Side-chain replacements in a minibinder against a Morganella morganii DUF551 protein

The target was a DUF551 domain-containing protein from Morganella morganii, possibly a single domain of it.

Target sequence: MNTNMVRLRKDTAPGRPEFAADCRTRHRQKEMKMEWIKCSEKMPEDRSGVLLWDADIEEVISGHYSHKTQLFYHHGHLIENEITHWCMPPQPPDGG

Starting binder, 79 residues: QKKKKKLIFSKKLFLDMFEEMIDDMQKYYGISKSKYEKYKKILYEKFEKNIKLVEKSDEEAKKLLKSMRRELDRMMENQ

Modelled complex:
Amino acid sequence: MNTNMVRLRKDTAPGRPEFAADCRTRHRQKEMKMEWIKCSEKMPEDRSGVLLWDADIEEVISGHYSHKTQLFYHHGHLIENEITHWCMPPQPPDGG
Amino acid sequence: QKKKKKLIFSKKLFLDMFEEMIDDMQKYYGISKSKYEKYKKILYEKFEKNIKLVEKSDEEAKKLLKSMRRELDRMMENQ
């Protein structure tokens, strides 16, 4: 018998097996697609690195939104053009 | 705070933007602490010399912001 297997079965004290199942279930439900989010509907979290749609030049640029200044920035540069959408960037590659 | 709108570059906004630029510079480029402090001082001195222009008009504030950005670019070249 395993001494470390104190299956205390306190069964009345279940709870342990669900941990794994819950993890997978939540992951599947949160299918985060790279969807453009309209700035008119929601702004990015403060200083979060995001992709921005610059409607004036019709290009995607990287940057962040500052809640303090209510402006968008790219590597220290103020973005003066109209940013209409944003989205979270993809996860970095695993082969790092 | 009631007046507002009128100036897109209030003193407070400009200082906040300046802080964002400096923090991004340190974070993104990873310059040495010694260079960071040196260049931060240069940028603050430029700002202090020109703060009255920022309060004067949005166009002068834009010119100052562009000038400070050029200085940031110059600092990056020295890495």

The target's site comprised strand residues H64, S66, L71 and Y73, and loop residues R47, D56, K68, T69 and H75 through E82. All structures and effects on binding were computed, not measured: each outcome reflects how a structure prediction model judged the interface. Residues below belong to the binder unless assigned to the target.

Round 1. D24->H ranked higher than the starting design, which the model could not place reliably. H24, in helix 1, hydrogen-bonded to target H75 and lay against target H75 and G76. Its ring may have helped seat the helix on this loop. The variant became the current lead.

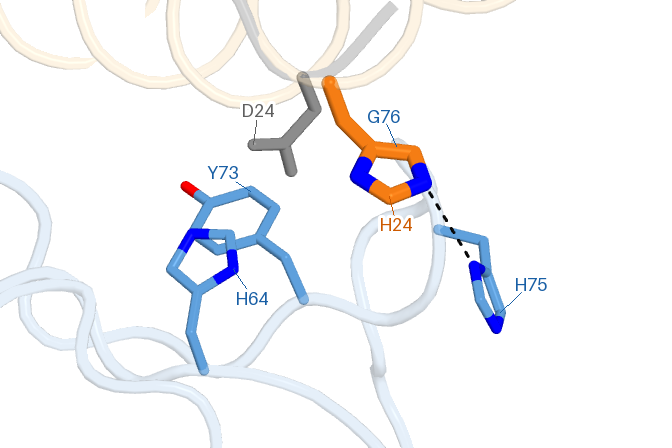
D24->H beside target H64, Y73, H75 and G76, with the old side chain gray, the new one orange and target residues blue. Each close-up shows one of several predicted models, with close polar atoms joined by dashes; the discussion ignores those that don't recur across predictions.

Round 2. With K2->R/E19->R/E20->D, predicted affinity fell steeply, and the binder's placement became uncertain. K2 and E19 had only grazed the target, but E20 in helix 1 had formed a salt bridge with target R47 and hydrogen bonds with target H64 and S66. The shorter aspartate may not have reached these partners, although R19 could also have repelled target K68.

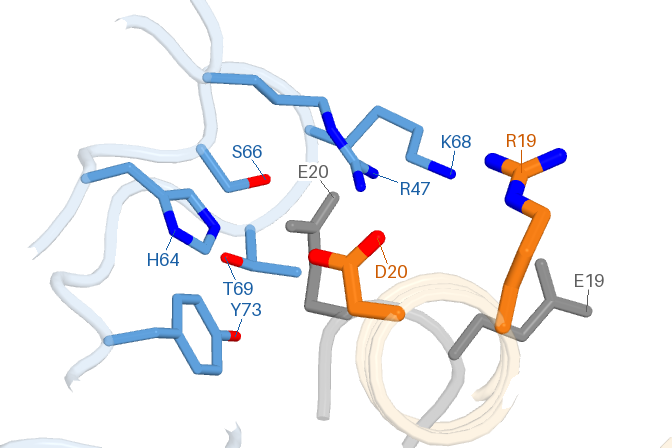
E20->D and E19->R laid onto the earlier pose, near target R47, H64, S66 and K68.

Round 3. K3->R/M17->L/D23->S ranked far lower, with no dependable binding geometry. In helix 1, M17 had rested on target T69, L71 and L78, and D23 had paired with target R47. Either the lost charge or leucine's different shape could have been responsible.

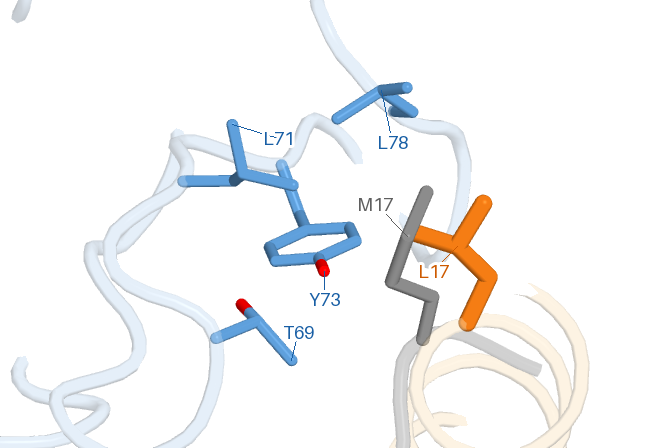
M17->L with target T69, L71, Y73 and L78.

Round 4. Predicted affinity rose with K2->R/M17->I/M21->L, and all three were carried forward. R2, in the N-terminal loop, formed a salt bridge with target E82. I17 kept methionine's partners and added target Y73, while L21 added target H77 to Y73 and G76. D16 also paired with target K68. Branched, less flexible side chains may have fitted this patch better, but no replacement was isolated.

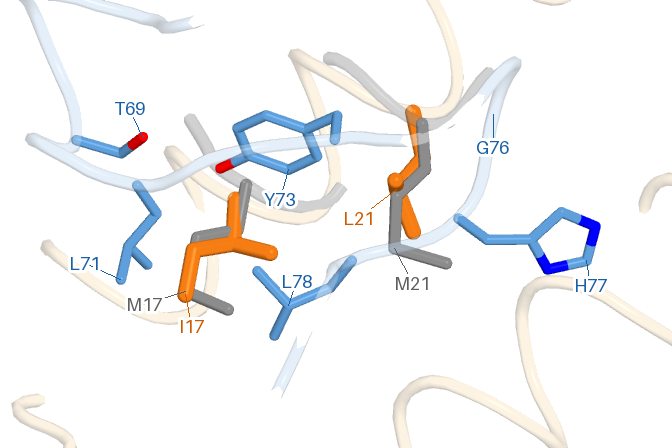
M17->I and M21->L against target T69, L71, Y73, G76, H77 and L78.

Round 5. K3->R/H24->D ranked about level with the current lead and was not kept. R3, like lysine, only brushed target E82. The restored D24 still lay against target H75 and G76 and hydrogen-bonded to the latter's backbone. Histidine therefore seemed dispensable in this background, despite its earlier benefit.

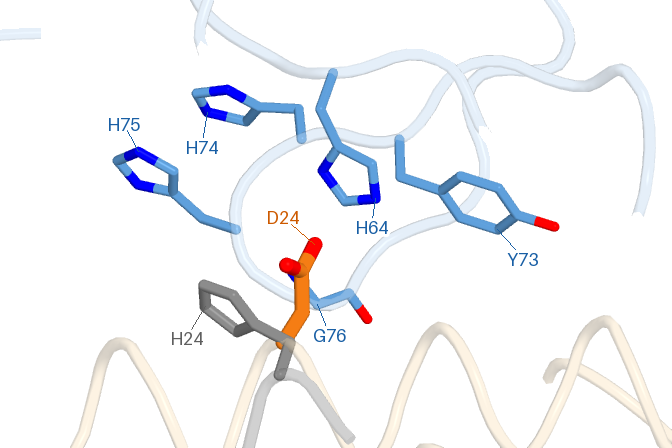
H24->D beside target H75 and G76.

Round 6. K5->S/L7->Y/R69->H left predicted affinity essentially unchanged, and the current lead stood. Y7 retained the loop's contact with target L71 and hydrogen-bonded to the backbone of target E80. In helix 3, H69 traded arginine's hydrogen bonds to target G76 and H77 for one to the backbone of target L78. K62 lost contact with target E80, so gains and losses may have cancelled.

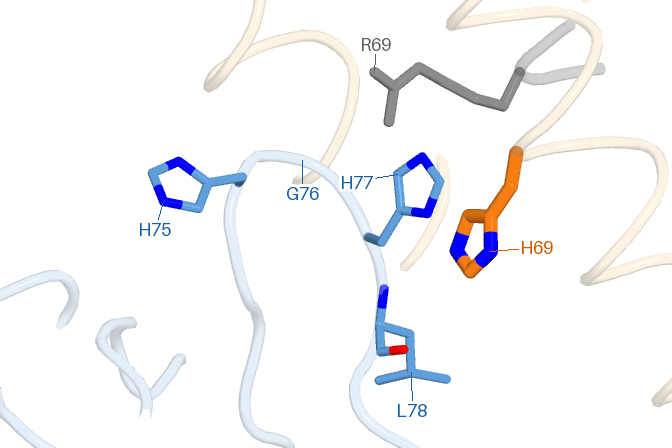
R69->H beside target G76, H77 and L78.

Round 7. The combination E19->R/D23->M/R69->K ranked far lower and could not be placed with confidence. It removed the acids that had paired with target K68 and R47, along with the arginine that had hydrogen-bonded to target G76 and H77. Making helix 1 more positive opposite basic target residues was a plausible cause.

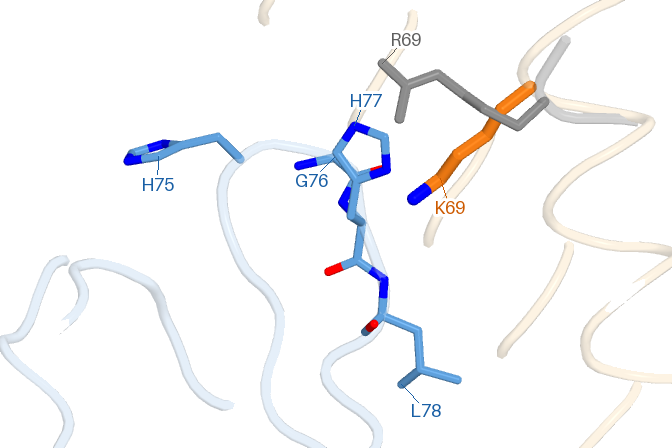
R69->K laid onto the earlier pose, near target G76, H77 and L78.

Round 8. K3->R/K5->I/K62->L ranked higher and became the current lead. R3 formed a salt bridge with target D56. Where K5 had made no steady contact, I5 lay against target E80 and made a backbone-to-backbone hydrogen bond with it, perhaps helped by isoleucine's preference for an extended chain. L62 gave up lysine's salt bridge to target E80, but K66 took it over. D16 lost its salt bridge to target K68.

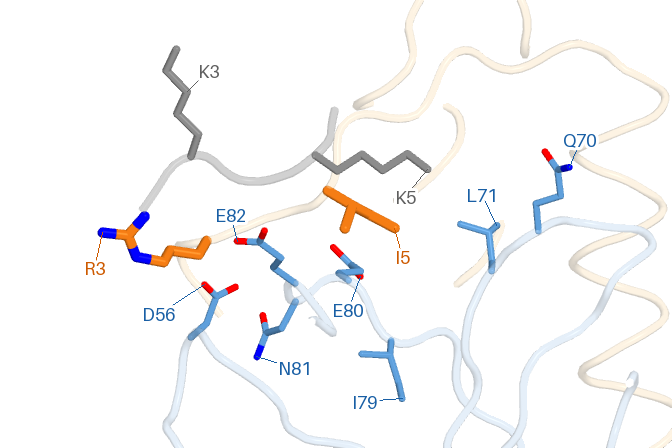
K5->I and K3->R near target D56, I79, E80 and E82.

Round 9. A large fall in predicted affinity followed I17->K/D23->H, and no reliable pose remained. Lysine put a charge where I17 had met target T69 and L71, while histidine removed the acid paired with target R47. Either could have unsettled helix 1.

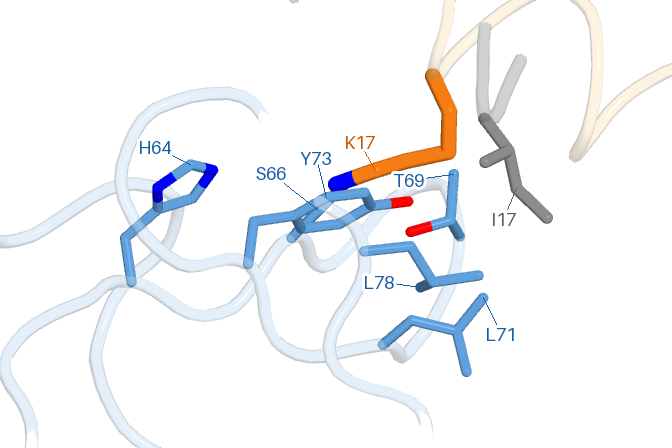
I17->K laid onto the earlier pose, near target T69, L71, Y73 and L78.

Round 10. L65->F alone ranked far lower. L65, in helix 3, had lightly touched target L78; F65 made no steady contact, and K66 lost its salt bridge to target E80. The larger ring may have shifted the helix, though these modest changes did not fully explain the drop.

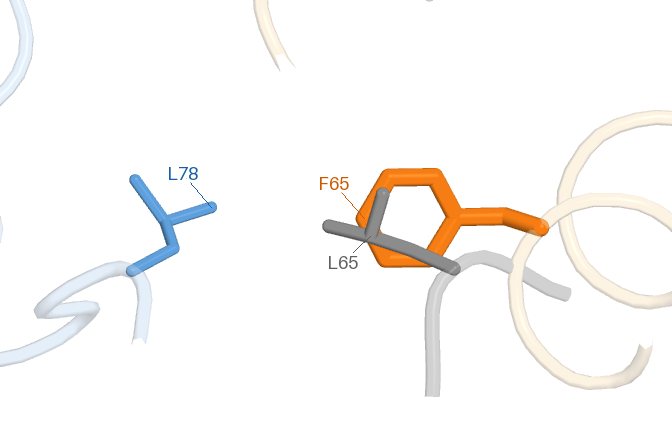
L65->F near target L78.

Round 11. Predicted affinity fell with D16->L. Both side chains lay against target K68, and R69 lost its hydrogen bond to target H77. An acid probably suited the neighboring lysine better, even though the current lead showed no salt bridge there.

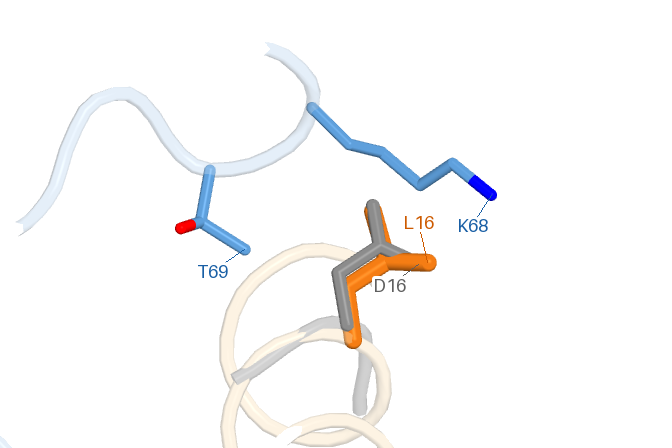
D16->L beside target K68 and T69.

Round 12. D16->L/D23->E/E55->D also ranked lower. L16 again met target K68, E23 preserved the salt bridge to target R47, and position 55 in helix 2 stayed off the interface. The leucine alone could have accounted for the decline, suggesting that glutamate was tolerated at 23.

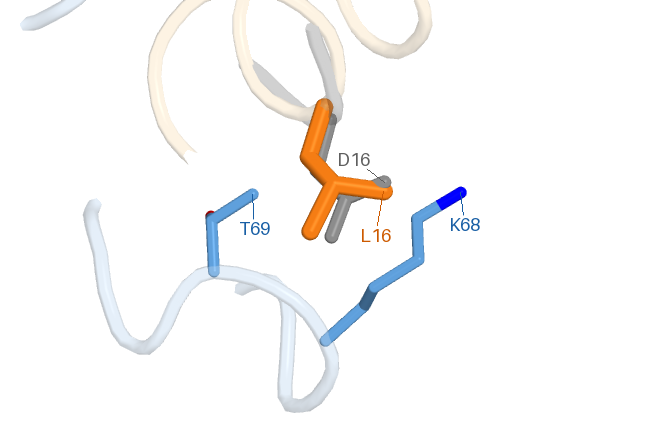
D16->L in the triple variant, beside target K68 and T69.

Round 13. I8->N/M25->L raised predicted affinity, and both were retained. Neither loop position 8 nor helix 1 position 25 contacted the target steadily, before or after. However, I17 regained target Y73 and L78, and L21 regained target G76, pointing to an indirect effect on how helix 1 sat.

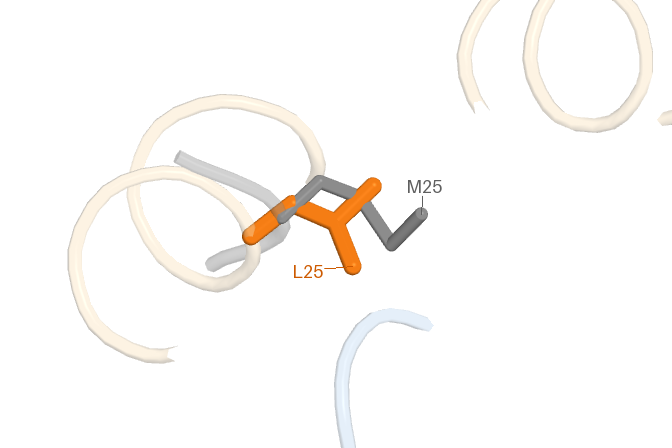
M25->L, with no target residue close enough to be drawn.

Round 14. D16->F/L62->Y ranked far lower, leaving the binder's position unresolved. D16 had by now recovered its salt bridge to target K68, and L62 had rested against target E80. The lost charge, the bulk of the rings or both may have been at fault.

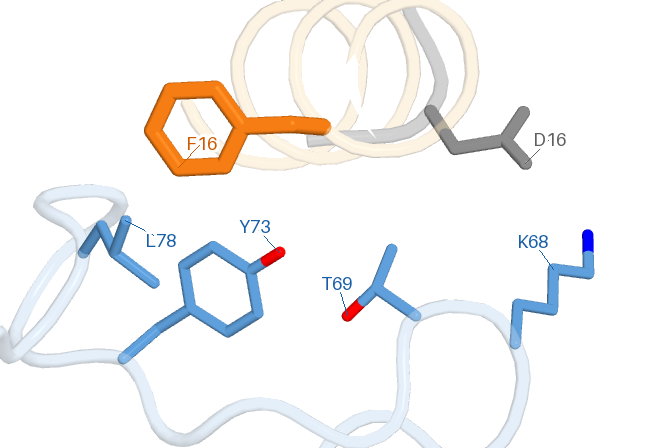
D16->F near target K68, T69, Y73 and L78.

Round 15. For I5->V/L62->I/L65->I, predicted affinity dropped sharply. V5 and I62 kept their predecessors' contacts with target E80, but I65 only skimmed target L78, and I17 lost target Y73 and L78. Isoleucine branches close to the backbone and may have fitted helix 3 poorly, loosening the nonpolar contacts nearby.

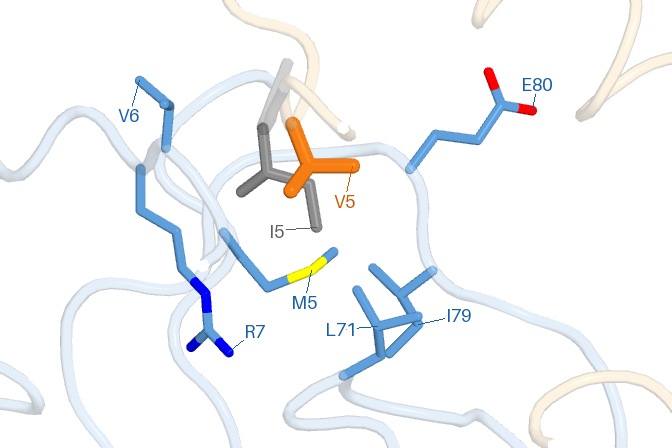
I5->V, with the old binder laid onto the new pose, near target L71, I79 and E80.

Round 16. The single replacement E20->R ranked far lower and yielded no trustworthy pose. E20 had engaged target R47, H64, S66 and Y73. Arginine put a like charge opposite target R47 and could not accept the same hydrogen bonds, which probably explained the loss.

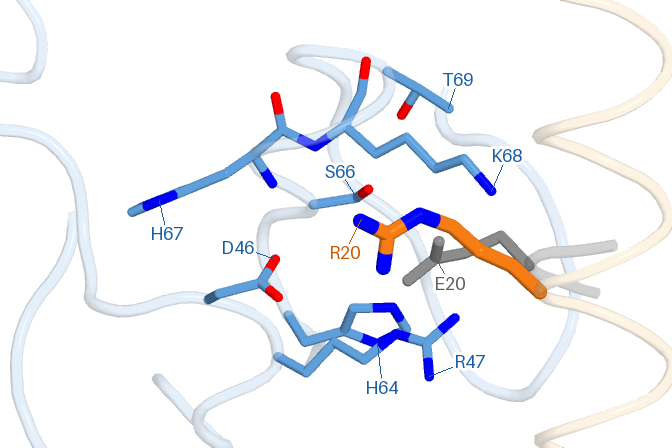
E20->R laid onto the earlier pose, near target R47, H64, S66 and K68.

Round 17. I17->R/L62->I lowered predicted affinity greatly, and placement was again uncertain. I17 had been nestled among target T69, L71, Y73 and L78, and L62 had touched target E80. Burying a charge in that largely nonpolar patch was the likelier problem, since I62 had been compatible with a pose in round 15.

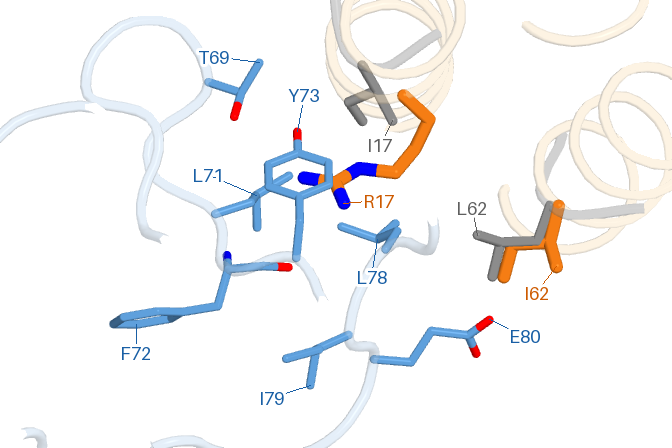
I17->R and L62->I laid onto the earlier pose, near target L71, Y73, L78 and E80.

Round 18. L21->I ranked higher and was kept. I21 still lay against target Y73 and G76 but no longer touched target H77, while I5 gained contact with target E82. A better fit of shape was possible, but the contacts offered no clear explanation.

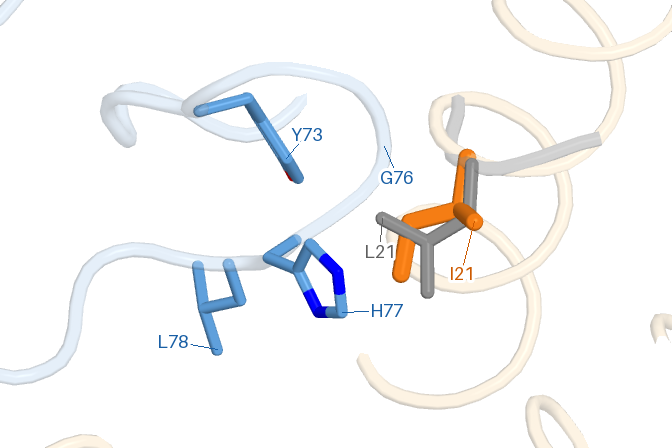
L21->I beside target Y73, G76, H77 and L78.

This variant was the best overall, ranking far higher than the start with a confidently predicted interface. It carried K2->R/K3->R/K5->I/I8->N/M17->I/L21->I/D24->H/M25->L/K62->L, position 21 having begun as methionine.

Final sequence: QRRKIKLNFSKKLFLDIFEEIIDHLQKYYGISKSKYEKYKKILYEKFEKNIKLVEKSDEEALKLLKSMRRELDRMMENQ

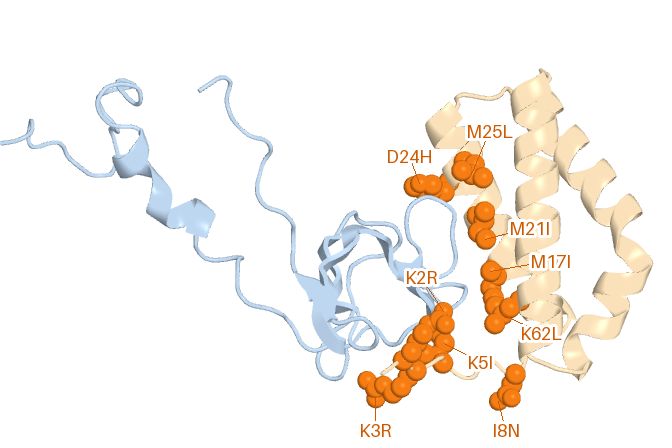
The final complex, with the target pale blue, the binder pale orange and side chains that differ from the start as orange spheres.

For this target, the predictions favored a binder whose helix 1 combined acidic and nonpolar side chains. Glutamate at 20 served target R47, H64 and S66, flanked by acids at 16 for target K68 and at 23 for target R47. Isoleucines at 17 and 21 covered the patch around target L71, Y73, G76 and L78. Position 24, facing target H75 and G76, accepted histidine or, in one later background, aspartate.

The favored N-terminal loop placed R3 at target D56, K4 and I5 at target E80, and L7 at target L71. In helix 3, leucines at 62 and 65 met target E80 and L78, K66 paired with target E80, and R69 hydrogen-bonded to target G76 and H77.

The predictions disfavored arginine at 20, leucine at 16 and phenylalanine at 65, each tested alone. On evidence from combined replacements only, they also argued against positive charge at 17 or 19, shortening E20 and removing the acid at 23.